The target is large ribosomal subunit protein uL14c from Viridiplantae.

Target sequence: MIQPQTHLNVADNSGARELMCIQIIGASNRRYAHIGDIIVAVIKEAVPNMPLERSEVVRAVIVRTRKELKRDNGMIIRYDDNAAVVIDQEGNPKGTRIFGAIPRELRQFNFTKIVSLAPEVL

Starting nanobody sequence: EVQLVESGGGVVQPGGSLRLSCAASGFDSRFFIQAWYRQAAGIERELIASISFKGKIKYVDSVKGRFTISRDNSENTMYLQMNSLRAEDTGLYYCAYAVYDPREPDYWGQGTLVTVSS

This is the structural model for those sequences.
Amino acid sequence: MIQPQTHLNVADNSGARELMCIQIIGASNRRYAHIGDIIVAVIKEAVPNMPLERSEVVRAVIVRTRKELKRDNGMIIRYDDNAAVVIDQEGNPKGTRIFGAIPRELRQFNFTKIVSLAPEVL
Amino acid sequence: EVQLVESGGGVVQPGGSLRLSCAASGFDSRFFIQAWYRQAAGIERELIASISFKGKIKYVDSVKGRFTISRDNSENTMYLQMNSLRAEDTGLYYCAYAVYDPREPDYWGQGTLVTVSS
């Protein structure tokens, strides 16, 4: 379950390594973020000498969750971690590479650039 | 649920003062850039003051020296102290919160009306 205070891995090469969720942006009354949701997060760990630093606040899109994702055909997908990709105001990734597998549903959520950069789309 | 509730608007004579408040709930406002906008009739909303999450404050020239933005993070509340009010300050005042740029807010209040009679 991804909610405020949840720590997430960063699945890109933006310079952030770990985030903590502060706020879920979007649909009212949701307590938890799901794949494709945008969160406001603070950087808890970062790569030295890169533009993104610890304590900076960013927007990120959820690209993996430990919670099961049920597809219309009845398939269930679950990942080994909670992970996000750091995005700009327009929803484009700030990094140039995506690490690990991400779900193809992100294309339907209009994160096509992120999907195109991923090494594996499940 | 995210809510922004402005208060403190009203009718005041030229040269008077008002203090606007923006009470935020449903999120931790200290992680956001906090801003005030105003909108006069027939004109686009104008960013007039902002305070970054690190505390850097900016004003537009037309309010500089007369208006003071502040915040109380323990109460999740932002303020705008407006002194030496002029007729041109009449309008609807909005609080707003942004992640990256106060010119592109993520959350908006509903507005509080300020009327400077003259």

All structures here, and all gains, losses and ties in binding, are computational estimates rather than measurements.

Relative to the starting baseline, mutating binder aspartate 106 to arginine weakens the predicted association. This reverses a charge in CDR3, but neither sequence docks reliably, so no contacts explain the loss. Asp106 stays.

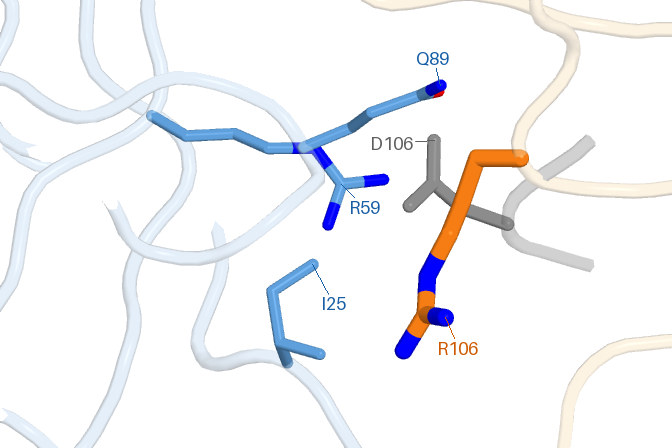
Aspartate 106 to arginine, with the old side chain in gray, the new in orange, and target Ile25, Arg59 and Gln89 in blue. Throughout, dashed lines are the polar contacts of just the one model drawn; only those that persist from model to model count as bonds in the text.

In this model, phenylalanine 32 to tyrosine with tyrosine 100 to histidine appears to leave the binder worse at binding. The CDR1 ring gains a hydroxyl and the CDR3 ring shrinks. With no dependable structure before or after, neither change can be blamed, and both are dropped.

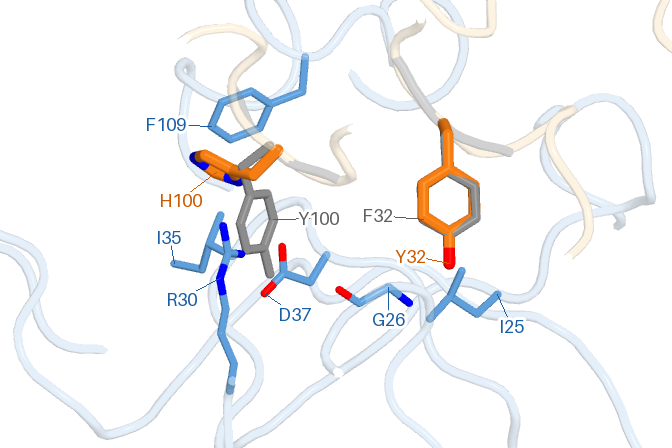
Tyrosine 100 to histidine and phenylalanine 32 to tyrosine, with the old binder overlaid on the new pose near target Ile25, Arg30 and Asp37.

With tyrosine 107 to asparagine in place, the binder is predicted to underperform the baseline. CDR3 trades an aromatic ring for a small amide, but the binding mode remains uncertain, as does the cause. Tyr107 stays.

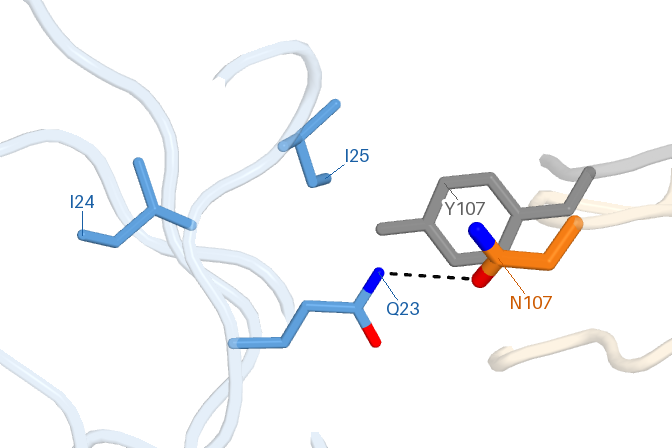
Tyrosine 107 to asparagine, with target Gln23, Ile24 and Ile25.

With valine 99 to isoleucine and tyrosine 107 to tryptophan, modelled binding is weaker than for the baseline. Both mutations add bulk to CDR3, and there is still no trustworthy complex to interpret. Neither is kept.

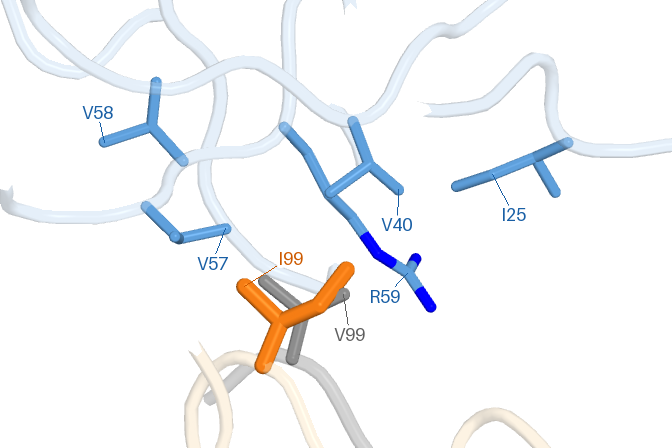
Valine 99 to isoleucine, with target Val40, Val57, Val58 and Arg59.

Once aspartate 106 to leucine is in the sequence, affinity is expected to be much higher. The binder now settles into a credible pose, with Leu106 of CDR3 resting against target Ile25. A nonpolar neighbor plausibly explains why leucine does better here than either aspartate or arginine, since a charge of either sign is costly to remove from water. This variant becomes the baseline.

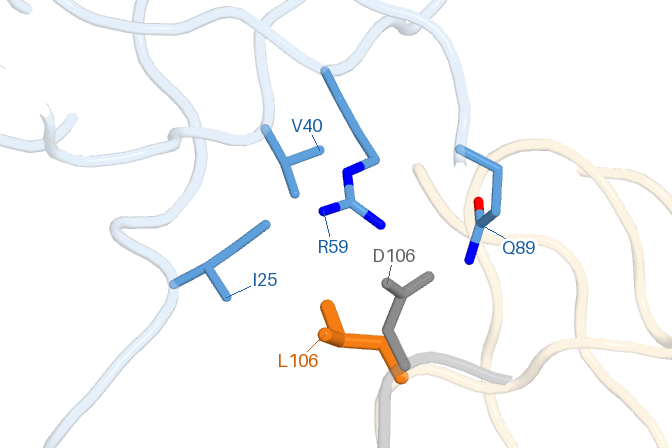
Aspartate 106 to leucine, with target Ile25, Val40, Arg59 and Gln89.

The tyrosine 100 to glutamate variant gives roughly unchanged predicted affinity. Binder Tyr100 lies against target Val58, Arg59, Ile87, Asp88, Gln89 and Lys94, and hydrogen-bonds to the backbone of Arg59 and Ile87. Glutamate replaces this network with a salt bridge to target Lys94, which may compensate for the lost contacts. Without a gain, the baseline keeps Tyr100.

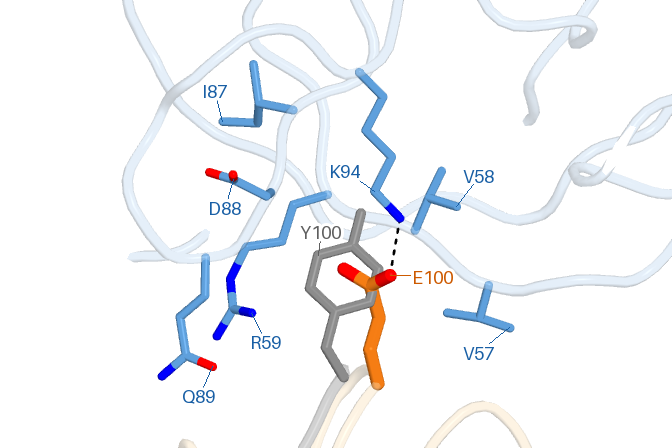
Tyrosine 100 to glutamate, with target Arg59, Ile87 and Lys94.

Against the baseline, lysine 54 to arginine greatly weakens the computed association. Binder Lys54, in CDR2, only grazes target Glu56, yet the arginine variant has no reliable placement. The charge is conserved, and so slight a contact does not explain so large a loss. Lys54 stays.

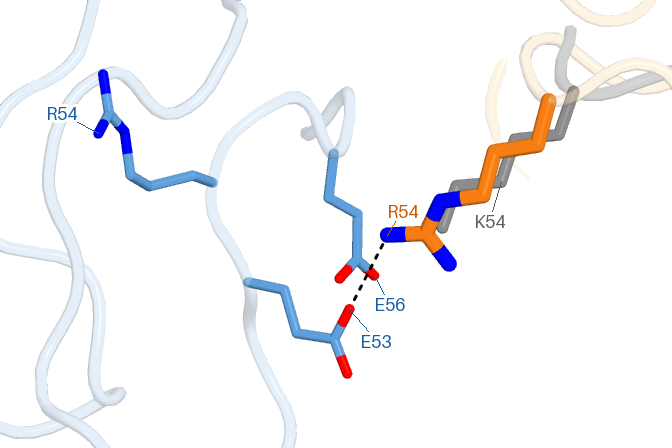
Binder lysine 54 to arginine, with the target's Glu53, Arg54 and Glu56.

In the model, tyrosine 100 to leucine leaves the binder far worse at binding. Leucine can form neither tyrosine's side-chain hydrogen bonds nor glutamate's salt bridge to target Lys94, and the docking becomes uncertain. This suggests that the site needs a suitable polar interaction, which hydrophobic bulk cannot supply. The mutation is dropped.

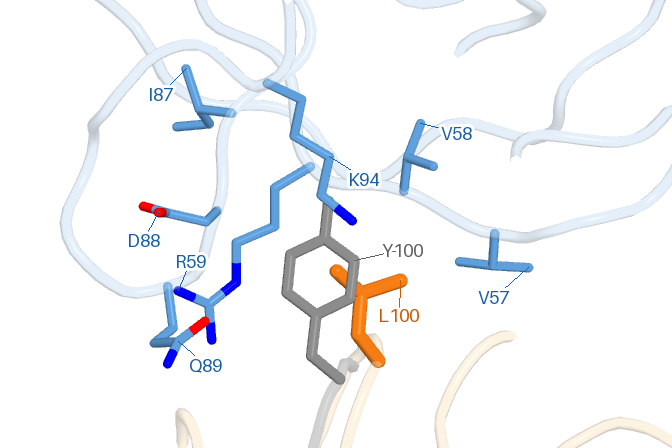
Tyrosine 100 to leucine, with target Val58, Arg59, Ile87 and Lys94.

Carrying valine 99 to methionine, the binder is predicted to fall far short of the baseline. Val99 in CDR3 nestles against target Val40, Val58 and Arg59, whereas the methionine variant finds no convincing fit. A long, flexible chain may suit this patch less well than a compact, branched one. Val99 stays.

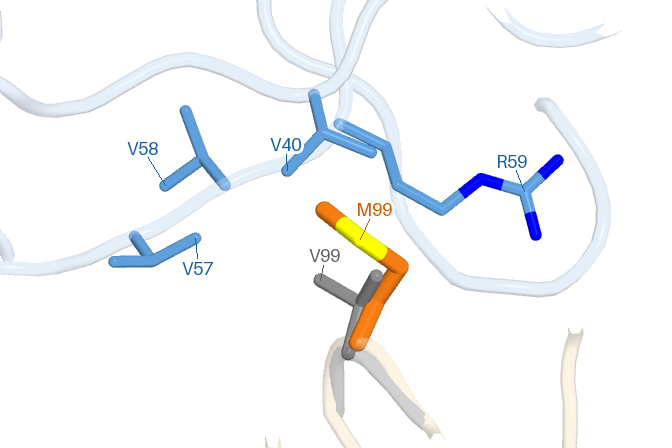
Valine 99 to methionine, overlaid on the earlier pose with target Val40, Val58 and Arg59.

With phenylalanine 27 to tyrosine, predicted binding is weaker than for the baseline. Phe27 in CDR1 just brushes target Gln23, while Tyr27 leans on target Ile22. The new contact does not account for the decline, but it shows that extra packing at one residue need not improve the whole interface. The mutation is not kept.

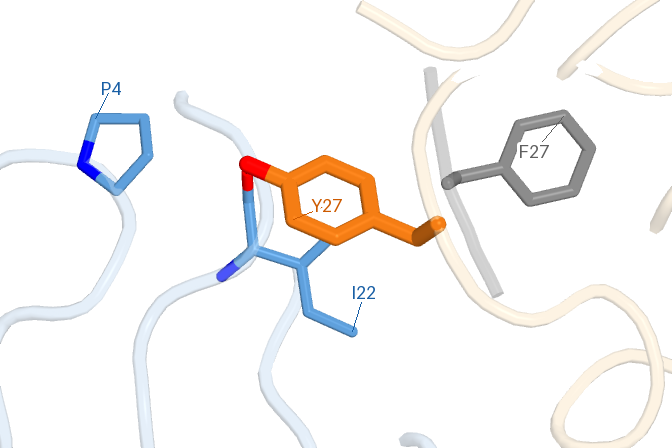
Phenylalanine 27 to tyrosine, with the old binder overlaid on the new pose near target Pro4 and Ile22.

After mutating glutamate 104 to arginine, affinity is expected to be higher. Glu104 in CDR3 contacts target Gln89 but holds its negative charge close to target Glu90. Arg104 keeps the Gln89 contact and forms a salt bridge with Glu90, so the gain probably comes from turning repulsion into attraction. Arg104 joins Leu106 in the baseline.

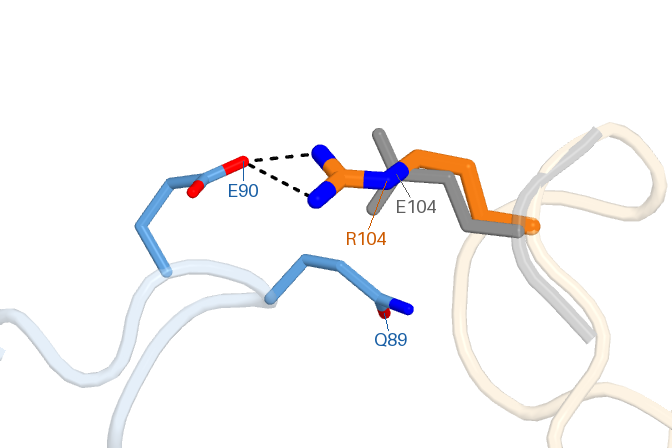
Glutamate 104 to arginine, with target Gln89 and Glu90.

The phenylalanine 31 to glutamate variant shows a large loss of predicted affinity. Phe31 in CDR1 covers target Ile22 and Val57, and with glutamate the complex is no longer well defined. A carboxylate is likely a poor partner for these hydrocarbon side chains. The baseline is unchanged.

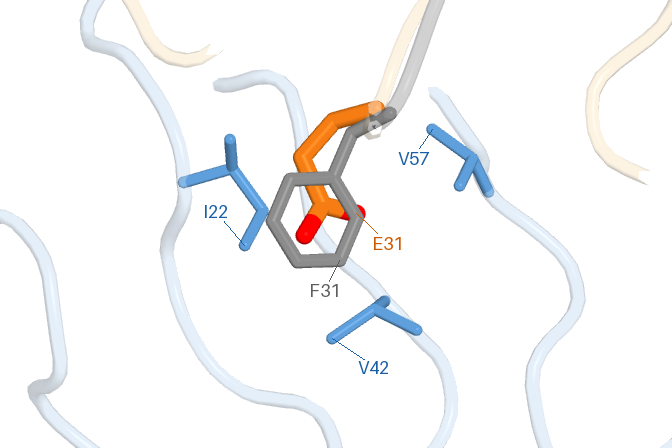
Phenylalanine 31 to glutamate, overlaid on the earlier pose with target Ile22, Val42 and Val57.

Relative to the baseline, valine 99 to phenylalanine with tyrosine 100 to tryptophan sharply weakens the modelled association. The original binder residues both contact target Val58 and Arg59, while the enlarged pair cannot be placed reliably. Crowding or loss of tyrosine's hydrogen bonds could be responsible, but the mutations are not tested separately. Both are dropped.

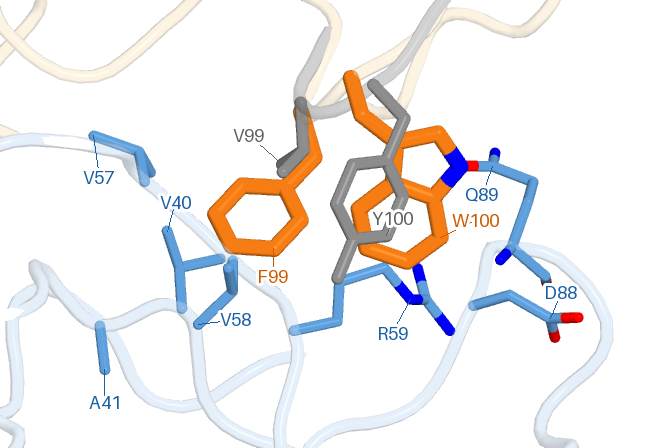
Tyrosine 100 to tryptophan and valine 99 to phenylalanine, overlaid on the earlier pose with target Val40, Val58 and Arg59.

In this model, phenylalanine 31 to methionine appears to make binding much worse. The ring that meets target Ile22 and Val57 is gone, and no dependable pose remains. Because methionine is also nonpolar, the patch may need a flat, rigid surface as well as hydrophobicity. The mutation is discarded.

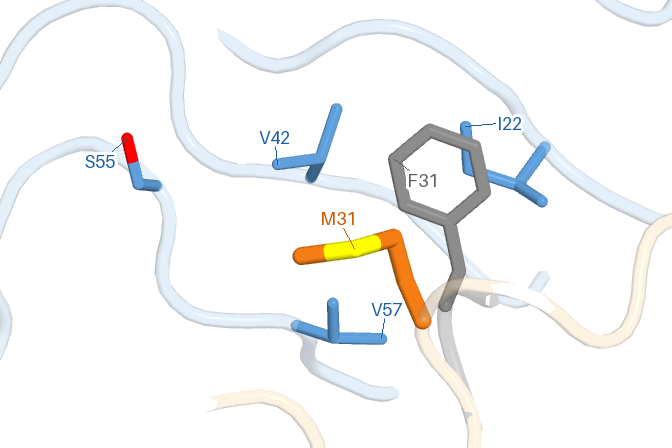
Phenylalanine 31 to methionine, overlaid on the earlier pose with target Ile22, Val42, Ser55 and Val57.

With phenylalanine 31 to leucine and arginine 104 to isoleucine, the binder is predicted to trail the baseline by a wide margin. It gives up both the ring on target Ile22 and Val57 and the charge paired with target Glu90, and its placement becomes doubtful. Either loss could matter, and neither mutation is carried forward.

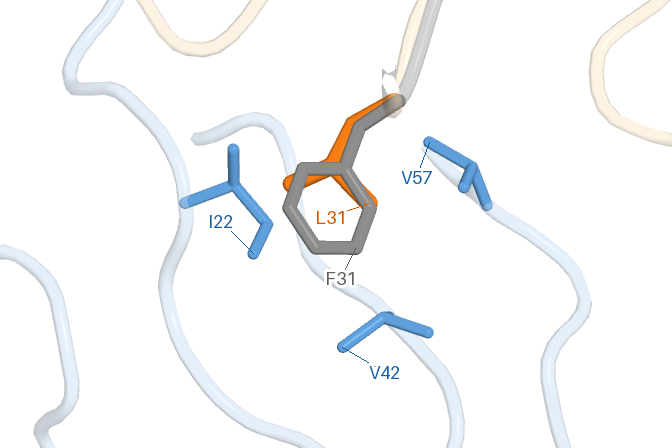
Phenylalanine 31 to leucine, overlaid on the earlier pose with target Ile22, Val42 and Val57.

With phenylalanine 31 to serine and tyrosine 100 to valine, computed binding is far weaker than for the baseline. The small replacements probably cannot cover target Ile22 and Val57 or reproduce the hydrogen bonds to target Arg59 and Ile87. No credible complex emerges, and each mutation's share is unknown. Both are dropped.

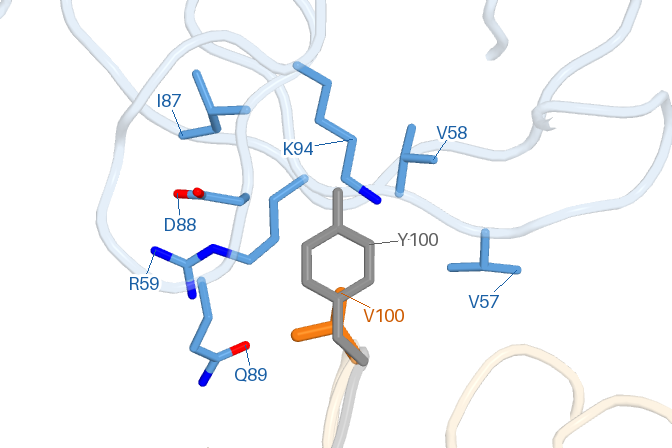
Tyrosine 100 to valine, overlaid on the earlier pose with target Arg59, Ile87 and Lys94.

Once phenylalanine 32 to tryptophan and tyrosine 100 to arginine are in the sequence, expected affinity is much lower. In the baseline, binder Phe32 rests on target Val40 and binder Tyr100 reaches target Lys94, but the variant does not dock convincingly. Tryptophan may be too large and arginine may repel Lys94, though the effects cannot be separated. The baseline stands.

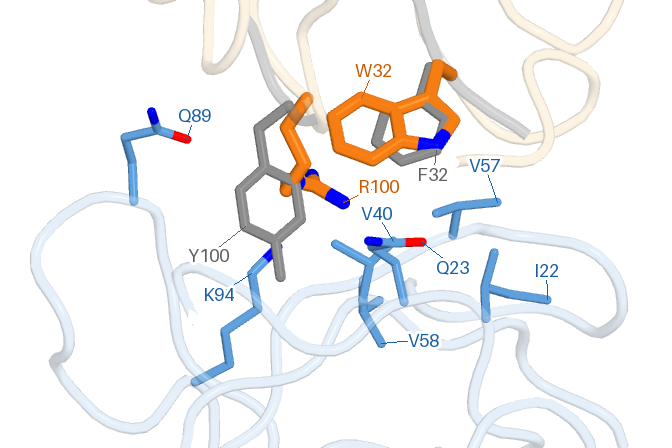
Tyrosine 100 to arginine and phenylalanine 32 to tryptophan, overlaid on the earlier pose with target Val40, Val58 and Lys94.

The variant combining phenylalanine 27 to leucine and phenylalanine 31 to tyrosine gives a gain in predicted affinity. Binder Leu27 only skims target Gln23, as phenylalanine does. Binder Tyr31 keeps the contacts with target Ile22 and Val57 and adds Val42, while binder Gly26 gains a backbone hydrogen bond to target Gln23. Broader ring packing and a small adjustment of CDR1 may both help, so neither mutation can take the credit alone. Both enter the baseline.

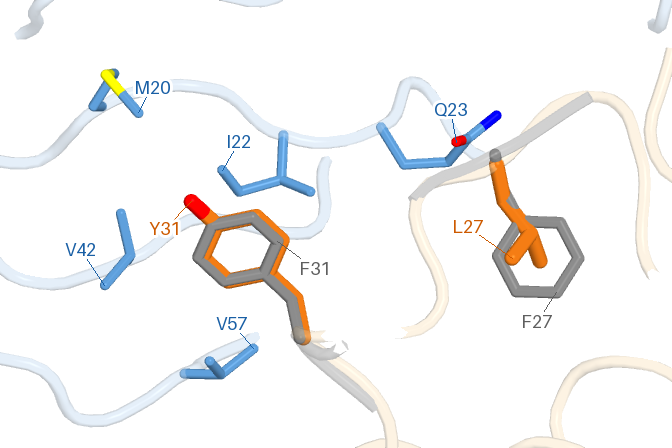
Phenylalanine 31 to tyrosine and phenylalanine 27 to leucine, with target Ile22, Gln23, Val42 and Val57.

Compared with the baseline, aspartate 101 to leucine greatly weakens the predicted association. Asp101 in CDR3 makes only glancing contact with target Gln89, yet the leucine variant has no settled pose. The contacts do not explain this, although aspartate might support the loop's shape. Asp101 stays.

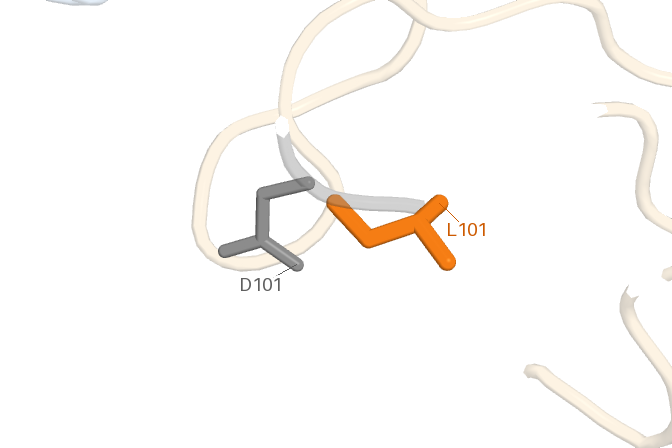
Aspartate 101 to leucine, overlaid on the earlier pose, with no target residue near enough to draw.

The best variant overall carries Leu27, Tyr31, Arg104 and Leu106. It is predicted to bind far better than the starting design, with moderate confidence in the modelled interface.

Final sequence: EVQLVESGGGVVQPGGSLRLSCAASGLDSRYFIQAWYRQAAGIERELIASISFKGKIKYVDSVKGRFTISRDNSENTMYLQMNSLRAEDTGLYYCAYAVYDPRRPLYWGQGTLVTVSS

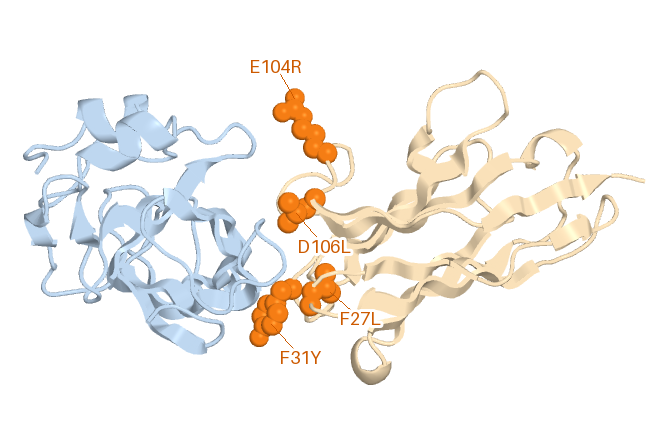
The final complex, with the target in pale blue, the binder in pale orange and the side chains that differ from the start as orange spheres.

The predictions favor a binder that covers the nonpolar side chains on and beside the target's strands. In CDR3, that means leucine at 106 against target Ile25 and a compact valine at 99 against target Val40, Val57, Val58 and Arg59. In CDR1, it means an aromatic ring at 31 over target Ile22, Val42 and Val57, with Tyr31 ranking best in combination with Leu27. Binder Phe32 and Phe53 extend the cover onto target Val40 and Val57, respectively.

Around this patch, the predictions favor matched polar groups. Binder Tyr100 combines broad packing with hydrogen bonds to the target backbone at Arg59 and Ile87, and among the replacements tried only glutamate, paired with target Lys94, keeps pace. A positive side chain at binder position 104 complements target Glu90, and the backbone of binder Gly26 bonds to target Gln23.

They disfavor a charge at binder position 106, a negative charge at 104, nonaromatic residues at 31, larger side chains at 99 and purely aliphatic ones at 100, although some of this evidence comes from paired mutations. They also favor retaining binder Lys54 and Asp101, where the tested replacements are costly despite very little contact with the target.